# Nanobody edits against a bacterial C4-type zinc ribbon domain-containing protein

The target, a bacterial C4-type zinc ribbon domain-containing protein: MKGKMNPQVTILLKLHKLEKNGNGVGKVKDFRSLEKHLDPTLLKRYQKLKERKGTAVAVLENGVCSGCQMVYPDSHEMLRYKNFIRTCEYCGRLLVVTERASKTSVA

The starting nanobody, numbered sequentially along its chain: QVQLQESGGGLVQAGGSLRLSCKASGITVSDSVMTWYRQAPGKERELVALITPPGYTITVDSVKGRFTISRDNVQNTVYLEMNNLKPEDTAVYYCNALDPSLQEEYWGQGTQVTVSS

A model of the two together, with the target as the first chain:
């Protein structure tokens, strides 16, 4: 059975997809609509990162941060626990690590 | 292959109701972030509502209290229940699925909703 994913994680994933599609005028409303559902501490950090780096959210995909492309080796503690919001050690972005974002074991 | 099929659109008078459906295949709606977007003529596509895998929902302020997103996991279908419709709700409504594991998005072809005054 899949465990429940934290809604904050899923909101960040959606924001990540919006960030990948650029910052058009119409998308400002979409960002605002999602941002107000983030916890206040997370929102403050999200906004600072977006201002400083242009994008705030990265995903960990096969050990790679999508924001800066730096590689986390398989033994790294960043890969140990899934379904958390972390901080990328290299670029500082909000790093989303989900059950399915990392390499799966070979069956 | 992932396919999303919207249905339930049409012409309705202001104050009326519609329920949109998005039937999915090739993806499981309960494992995905399911989103309804809309695009009115001459405007950019905008988010309307979403439902997350655990069932947390977000509805934008302009439709809050009037629109409800829900899903039926047995039928693998997502709904948008639209009440007290207004002419400004006129748009093509699109279903969107975000697969968290593949981190990929999929789009339906859209269904037209037209609200007459």
């Amino acid at each position: 059975m899949k465990g429940k994913m934290n809604p904050q994680v899923t909101i960040l994933l959606k924001l990540h997809k919006l960030e990948k599609n650029g910052n058009g005028v119409g998308k400002v409303k979409d960002f605002r609509s999602l941002e107000k559902h983030l916890d206040p501490t997370l929102l403050k950090r999200y906004q600072k990162l977006k201002e400083r780096k242009g994008t705030a959210v990265a995903v960990l995909e096969n050990g790679v941060c999508s924001g800066c492309q730096m590689v986390y080796p398989d033994s790294h503690e960043m890969l140990r626990y899934k379904n958390f919001i972390r901080t990328c050690e290299y670029c500082g972005r909000l790093l989303v690590v989900t059950e399915r974002a990392s390499k799966t074991s070979v069956a | 292959q992932v396919q999303l099929q919207e249905s339930g659109g049409g012409l309705v008078q202001a104050g009326g109701s519609l329920r949109l459906s998005c039937k999915a295949s090739g993806i499981t709606v309960s494992d995905s972030v399911m989103t309804w977007y809309r695009q009115a003529p001459g405007k950019e596509r905008e988010l309307v509502a979403l439902i997350t895998p655990p069932g947390y929902t977000i509805t934008v302020d302009s439709v809050k209290g009037r629109f409800t997103i829900s899903r039926d996991n047995v039928q693998n279908t997502v709904y948008l229940e639209m009440n007290n419709l207004k002419p400004e709700d006129t748009a093509v409504y699109y279903c969107n699925a975000l697969d968290p594991s593949l981190q990929e998005e999929y789009w339906g072809q859209g269904t037209q909703v037209t609200v007459s005054s």

All structures and outcomes here are computed predictions, and none has been tested by experiment.

Mutant 1. The starting design, the initial running best, receives Pro54Met, Tyr56Trp, Leu98Ile and Glu105Asp. In CDR2, Pro54 touches target Lys4, while Tyr56 rests on target Pro7 and hydrogen-bonds to target His37. In CDR3, Leu98 lies against the target's Leu13, Lys14 and Lys17, and Glu105 forms a salt bridge with that Lys14. These edits are expected to lower affinity greatly. The model cannot place the mutant reliably, so no single cause can be identified.

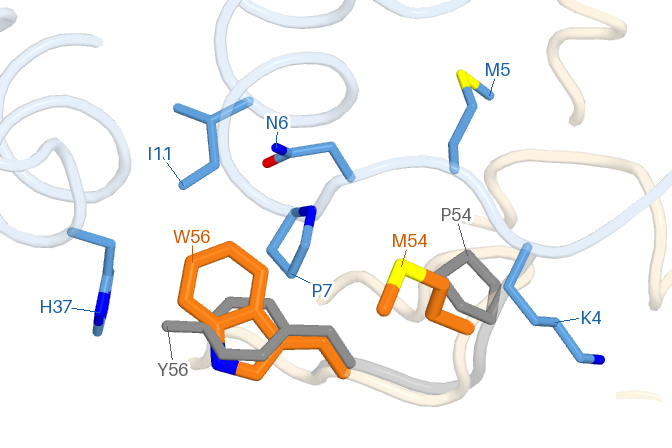
Tyr56Trp and Pro54Met near target Lys4, Pro7 and His37, with old side chains gray, new ones orange and target residues blue. Dashes in these pictures mark polar contacts in a single prediction; the text counts only contacts that most of the models share.

Mutant 2. Consider Asp31Asn, Tyr56Asn, Pro100Phe and Gln103Ser. Asp31 in CDR1 has no lasting partner, and Tyr56 meets target Pro7 and His37. In CDR3, Pro100 touches target Met5, and Gln103 touches target Val59 and makes a backbone hydrogen bond with target Lys17. The set tends to worsen predicted binding severely, and no dependable arrangement emerges. Losing the tyrosine's broad ring may contribute.

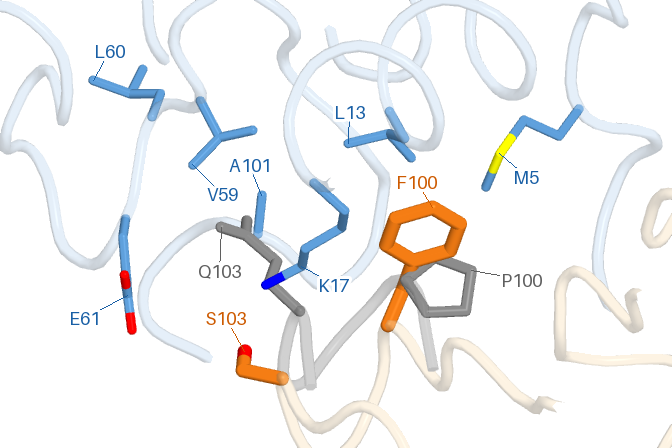
Gln103Ser and Pro100Phe laid onto the earlier pose, near target Met5, Lys17 and Val59.

Mutant 3. Leu98Ile and Pro100Ala alter the CDR3 residues that cover the target's Leu13, Lys14 and Lys17 and its Met5, respectively. Per the model, the pair probably impairs recognition of the target. The new contacts are uncertain, though alanine may offer too little nonpolar surface to Met5.

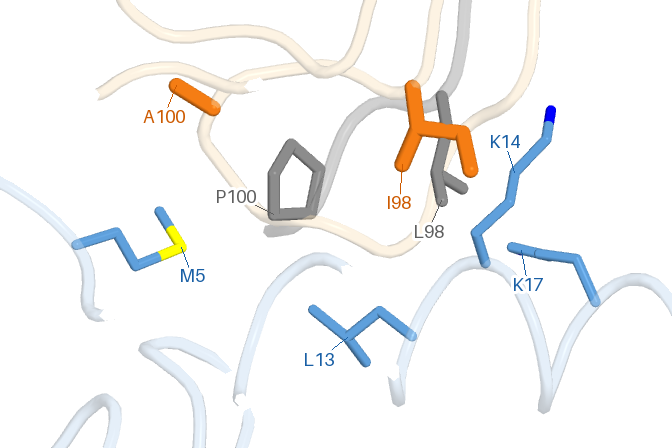
Leu98Ile and Pro100Ala beside target Met5, Leu13, Lys14 and Lys17.

Mutant 4. The edits are Asp31Glu, Ile58Val, Asp99Tyr and Pro100Asp. Neither original aspartate holds a steady contact, whereas Ile58 in CDR2 lies against target Ile11 and His37, and Pro100 against target Met5. Once these edits are made, the modelled interaction is badly undermined and its geometry is unresolved. A carboxylate beside the nonpolar methionine is one plausible cost.

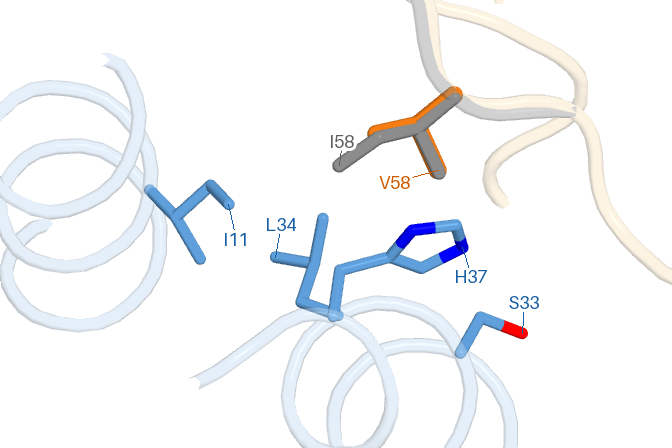
Ile58Val laid onto the earlier pose, near target Ile11, Leu34 and His37.

Mutant 5. Pro54Ala, Tyr56Phe, Ile58Gly and Pro100Ile change the CDR2 residues facing the target's Lys4, Pro7, Ile11 and His37, and the CDR3 residue facing its Met5. They are expected to lower affinity sharply, and the model settles on no complex. Phenylalanine lacks tyrosine's hydroxyl and glycine has no side chain, so the hold on His37 may suffer twice. The starting design remains the running best.

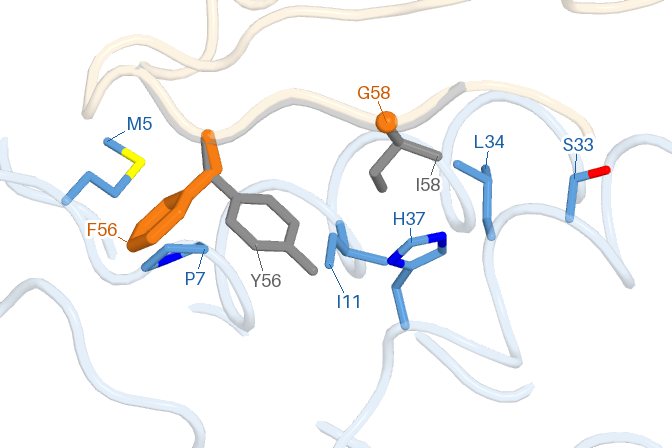
Tyr56Phe and Ile58Gly laid onto the earlier pose, near target Pro7, Ile11 and His37.

Mutant 6. Consider Pro54Asn, Leu98Ile, Pro100Val and Ser101Gly. The prolines touch target Lys4 and Met5, Leu98 covers target Leu13, Lys14 and Lys17, and Ser101 in CDR3 only grazes target Arg100 and Ala101. This set tends to improve predicted binding and becomes the running best. Asn54 adds target Pro7, Val100 adds target Leu13, and Ile98 keeps leucine's partners. The wider packing may outweigh the loss of binder Glu105's contacts with Lys14 and Lys17, although no edit is tested alone.

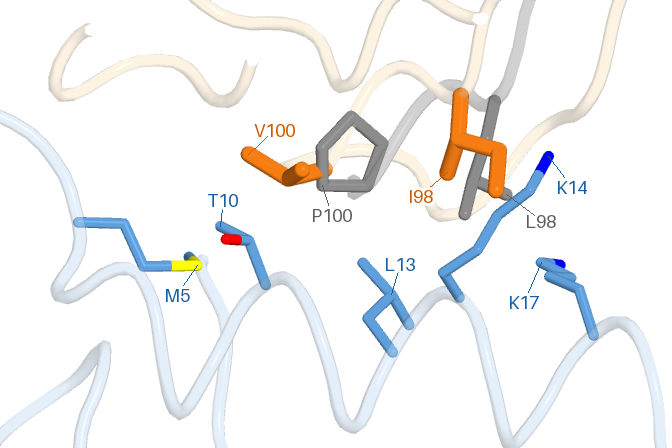
Leu98Ile and Pro100Val against target Met5, Leu13, Lys14 and Lys17.

Mutant 7. Val100Pro and Gly101Pro replace a valine touching target Met5 and Leu13 and a glycine that skims target residues 98 to 100. Per the model, they probably impair recognition. Pro100 keeps Met5 and gains a backbone hydrogen bond with target Thr98, but no longer reaches Leu13. That loss, or the stiffness of consecutive prolines, could explain the decline from mutant 6.

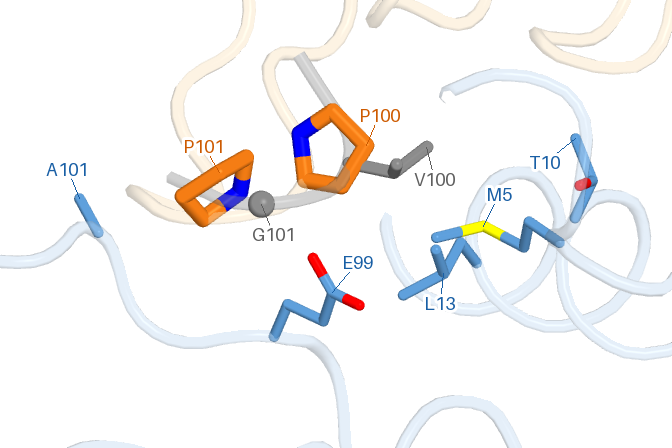
Val100Pro and Gly101Pro near target Met5, Leu13 and Glu99.

Mutant 8. Ser30Lys changes a CDR1 residue that brushes target Lys4, and Thr52Val a CDR2 residue resting on target Thr10. Once both are made, the predicted interaction is strengthened, and this mutant becomes the running best. Val52 reaches target Pro7 as well as Thr10, binder Leu50 now meets target Lys14 and Leu34, and binder Val100 gains a backbone hydrogen bond with target Thr98. Exchanging a hydroxyl for a methyl seems the likelier benefit, since Lys30 sits near the like charge of target Lys2.

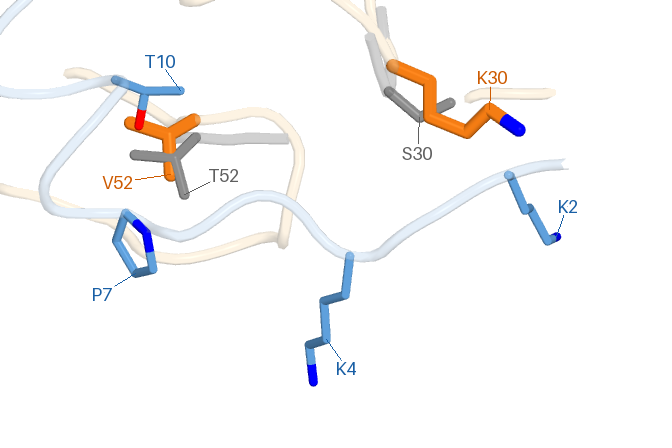
Thr52Val and Ser30Lys beside target Lys2, Lys4, Pro7 and Thr10.

Mutant 9. Lys30Ser removes the charge near target Lys2, and Gly101Arg replaces a glycine whose backbone now hydrogen-bonds to target Thr98 and Arg100. The pair is expected to leave affinity about the same. Ser30 makes a backbone hydrogen bond with target Lys4, and Arg101 keeps glycine's bonds while leaning on target Glu99. Binder Leu50 loses target Lys14 and binder Val100 loses its bond to Thr98, so gains and losses may cancel. Mutant 8 stays the running best.

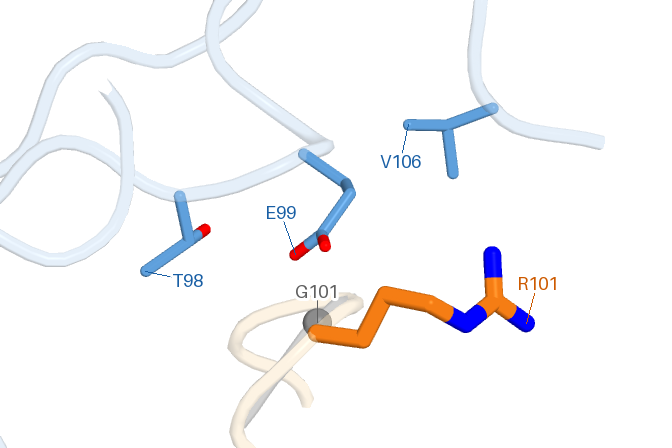
Gly101Arg near target Thr98 and Glu99.

Mutant 10. Consider Val52Thr and Gln103Met. Val52 touches target Pro7 and Thr10, while Gln103 touches target Val59 and hydrogen-bonds to target Thr98 and, through the backbone, Lys17. The pair tends to worsen predicted binding greatly. Thr52 loses Pro7, and Met103 trades Val59 and Thr98 for packing against target Leu13 and Lys17. Binder Leu50 parts from target Lys14 and Leu34, and binder Ile98 from Leu13. The CDR2 losses reverse the gains of mutant 8, suggesting that valine supports this patch.

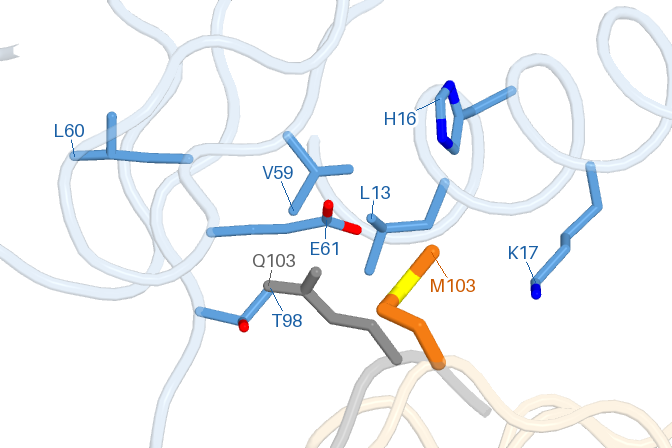
Gln103Met among target Leu13, Lys17, Val59 and Thr98.

Mutant 11. Lys30Ser and Gln103Met replace the lysine near target Lys2 and the glutamine contacting target Lys17, Val59 and Thr98. Per the model, they probably impair recognition. Met103 again moves onto target Leu13, which binder Ile98 loses, and binder residues 100, 101 and 103 all lose their hydrogen bonds with Thr98. In this version of the loop, methionine may displace more than it adds. The drop is smaller than in mutant 10, consistent with a benefit from keeping Val52.

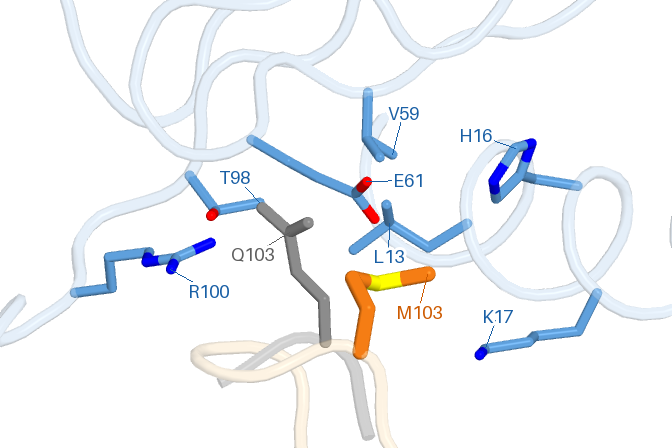
Gln103Met near target Leu13, Lys17, Thr98 and Arg100.

Mutant 12. The edits are Ile98Arg and Val100Ile. Ile98 covers target Leu13, Lys14 and Lys17, and Val100 touches target Met5, Thr10 and Leu13, with a backbone bond to target Thr98. Once they are made, the predicted interaction is severely undermined, with no trustworthy placement. Repulsion between the new arginine and the target's lysines is a reasonable suspicion.

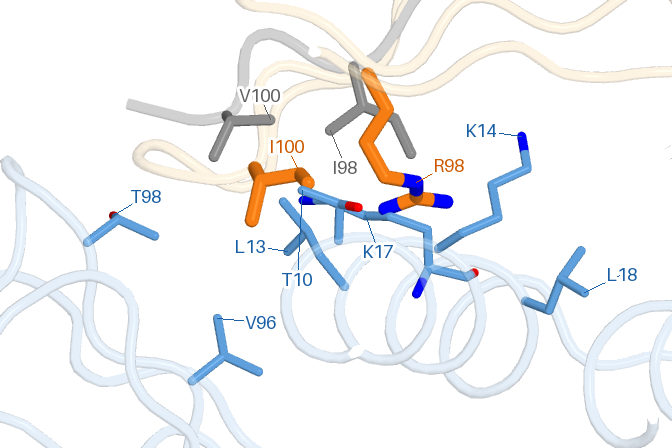
Val100Ile and Ile98Arg laid onto the earlier pose, near target Leu13, Lys14 and Lys17.

Mutant 13. Pro53His, Asn96Glu, Val100Met and Glu104Gln span CDR2 and CDR3. Pro53 rests on target Thr10, Asn96 hydrogen-bonds to target Lys14, and Val100 lies against target Met5, Thr10 and Leu13. Glu104 forms a salt bridge with target Arg100 but is also close to target Glu61. The set is expected to lower affinity greatly. With the complex unresolved, the costs of added bulk and altered charge cannot be separated.

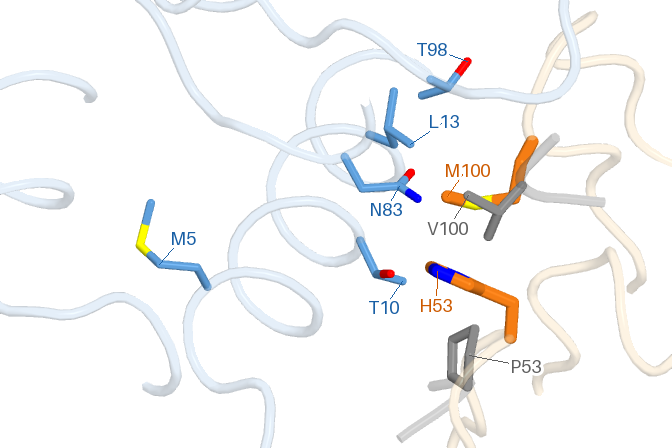
Val100Met and Pro53His near target Met5, Thr10 and Leu13.

Mutant 14. Consider Pro53Ala and Glu105Pro, which replace the binder's proline against target Thr10 and its glutamate hydrogen-bonded to target Asn21. They tend to worsen predicted binding markedly, and the model finds no convincing fit. Proline at 105 removes both a carboxylate and a backbone amide hydrogen, and exchanging prolines may distort either loop.

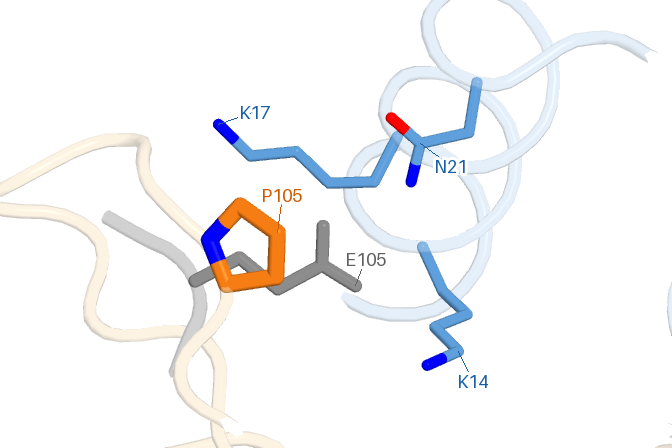
Glu105Pro laid onto the earlier pose, near target Lys14, Lys17 and Asn21.

Mutant 15. The edits are Pro53Asp, Tyr56Ser, Gly101Pro and Gln103Ser. On the target, Pro53 touches Thr10, Tyr56 covers Pro7, Ile11 and His37, Gly101 bonds to Thr98 and Arg100, and Gln103 contacts Lys17, Val59 and Thr98. Per the model, the set probably impairs recognition severely, leaving the binder's position uncertain. Serine cannot match tyrosine's reach, and proline may disrupt the backbone pairing at position 101.

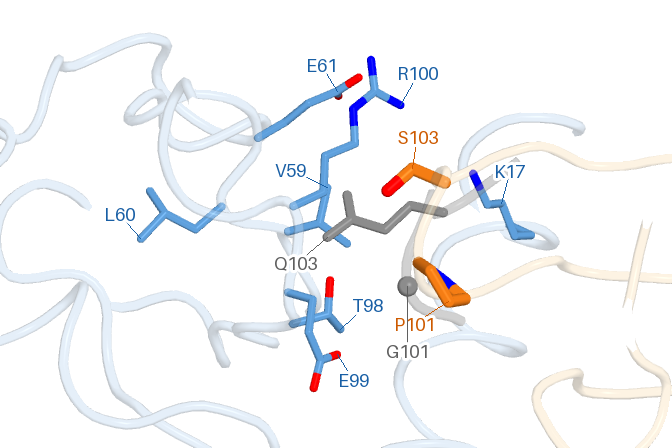
Gln103Ser and Gly101Pro laid onto the earlier pose, near target Lys17, Val59, Thr98 and Arg100.

Mutant 16. Thr35Ile changes a CDR1 residue hydrogen-bonded to target Lys14, while Asn54Phe, Tyr56Gln and Ile58Arg change the CDR2 surface facing target Lys4, Pro7, Ile11 and His37. Once these are made, the modelled interaction is greatly undermined, and no contacts can be assigned with confidence. The set may be doubly mismatched, offering a nonpolar group to Lys14 and polar ones to Ile11.

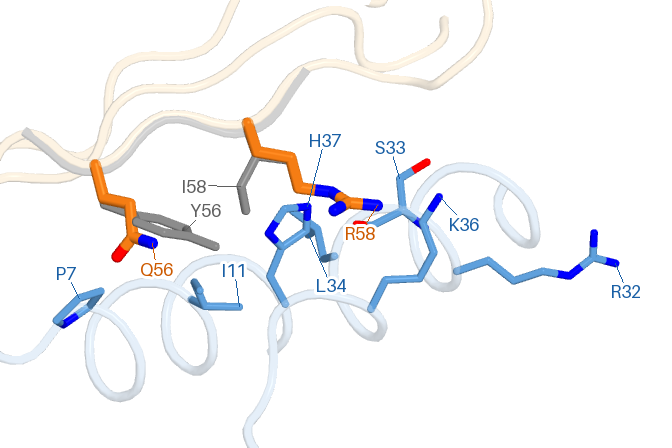
Ile58Arg and Tyr56Gln laid onto the earlier pose, near target Pro7, Ile11 and His37.

Mutant 17. Val33Gly removes a CDR1 side chain resting on target Thr10, and Val100Ile enlarges one touching target Met5, Thr10 and Leu13. The pair is expected to lower affinity sharply. Gly33 scarcely reaches Thr10, and Ile100 loses Met5 and the backbone bond with target Thr98. Binder Leu47 stops packing against target Asp30, and binder Leu50 against target Lys14 and Leu34. Binder Glu105 regains its salt bridge with Lys14, apparently too little to offset the looser fit. Mutant 8 remains the running best.

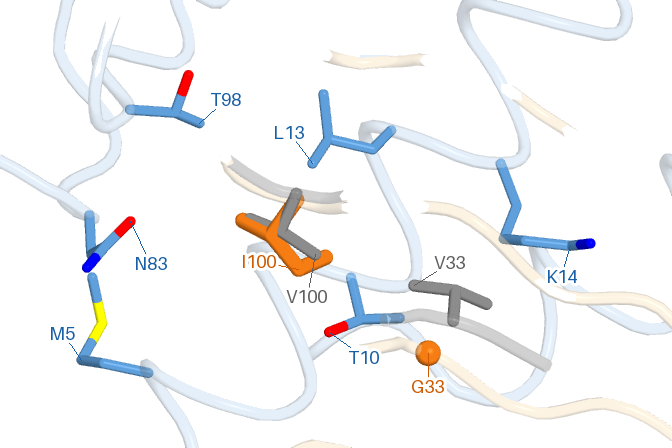
Val100Ile and Val33Gly near target Met5, Thr10 and Leu13.

Mutant 18. Consider Lys30Ser, Ile98Leu, Gly101Arg and Gln103Met. On the target, Lys30 lies near Lys2, Ile98 covers Leu13, Lys14 and Lys17, Gly101 bonds to Thr98 and Arg100, and Gln103 contacts Lys17, Val59 and Thr98. The set tends to improve predicted binding and becomes the running best. Met103 lies against target Leu13 and His16, Leu98 keeps Lys14 and Lys17, and Arg101 leans on target Glu99. Ser30 makes a backbone bond with target Lys4, and binder Asp31 and Glu105 gain salt bridges with Lys4 and Lys14, although some packing against target Thr10 and Lys14 is lost. This mutant differs from mutant 11 only by Ile98Leu and Gly101Arg, so one or both probably let the loop accommodate methionine.

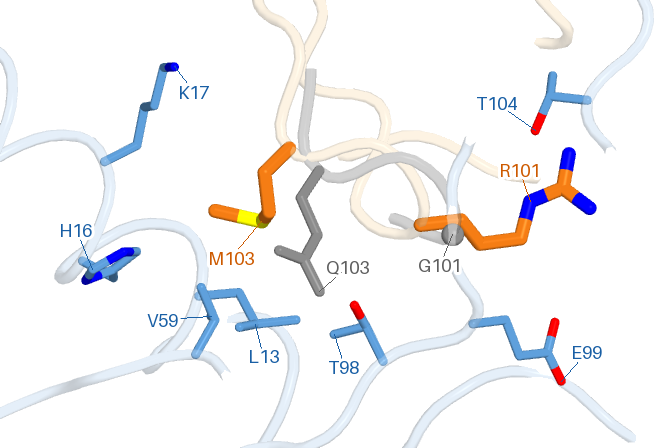
Gln103Met and Gly101Arg near target Leu13, His16, Lys17 and Glu99.

Mutant 19. The edits are Asp31Ser, Val52Thr, Asn54Pro and Val100Pro. Asp31 pairs with target Lys4, Val52 touches target Pro7 and Thr10, Asn54 touches Pro7, and Val100 touches target Met5 and Leu13. Per the model, they probably impair recognition greatly. Pro54 keeps Pro7, but the salt bridge disappears, Thr52 loses Pro7, Pro100 loses Leu13, and binder Leu50 leaves target Leu34. The packing losses echo mutants 7 and 10, and new CDR3 backbone bonds with target Glu99 and Arg100 apparently do not compensate.

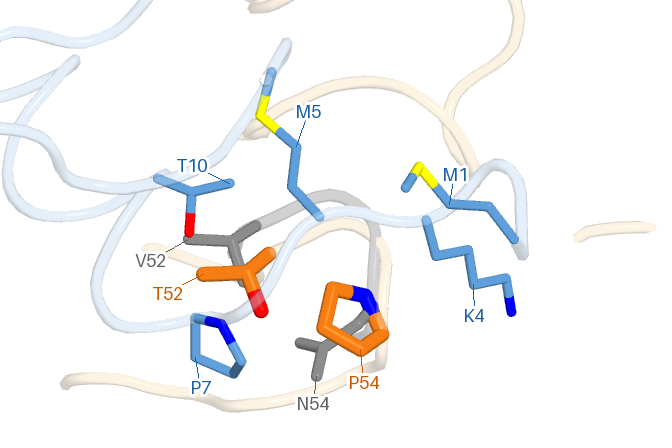
Asn54Pro and Val52Thr near target Lys4, Pro7 and Thr10.

The best design overall is mutant 18, with a confidently modelled interface and far better predicted binding than the start. It retains Thr52Val, Pro54Asn, Pro100Val, Ser101Arg and Gln103Met.

Its sequence is: QVQLQESGGGLVQAGGSLRLSCKASGITVSDSVMTWYRQAPGKERELVALIVPNGYTITVDSVKGRFTISRDNVQNTVYLEMNNLKPEDTAVYYCNALDVRLMEEYWGQGTQVTVSS

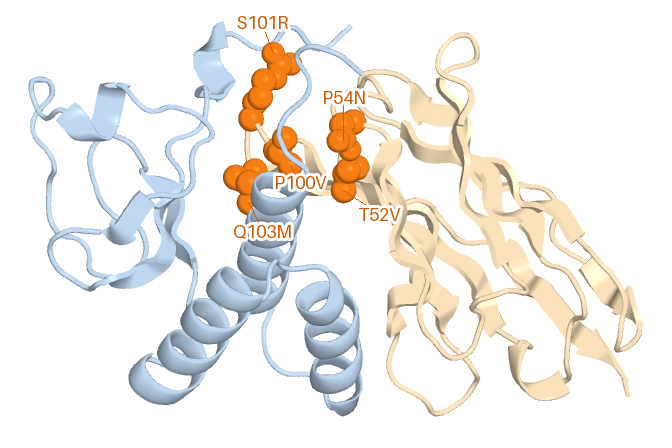
The whole final complex, with the target pale blue, the binder pale orange and side chains that differ from the start as orange spheres.

The predictions favor a binder that fits nonpolar side chains against the target's helices and supplies polar partners for its lysines. Binder Val52, Pro53, Tyr56 and Ile58 cover the target's Pro7, Thr10, Ile11 and His37, while binder Leu47 and Leu50 meet its Leu34. In CDR3, valine at 100 spans target Met5 and Leu13, and leucine at 98 lies along target Lys14 and Lys17. Methionine at 103 covers target Leu13 and His16, but is favored only in the company of binder Leu98 and Arg101.

Target Lys14 is the polar center, held by hydrogen bonds from binder Thr35, Tyr37 and Asn96 and a salt bridge from binder Glu105. Acidic side chains at binder positions 31, 46 and 61 pair with target Lys4, Lys29 and Lys36.

The predictions disfavor threonine at binder position 52, arginine at 98, glycine at 33 or 58, and proline at 101 or 105. Every mutant that replaces binder Pro53 or Tyr56, or exchanges Val100, also fares worse. Because all edits come in combination, these preferences are inferred from the pattern across mutants and are not established for any residue alone.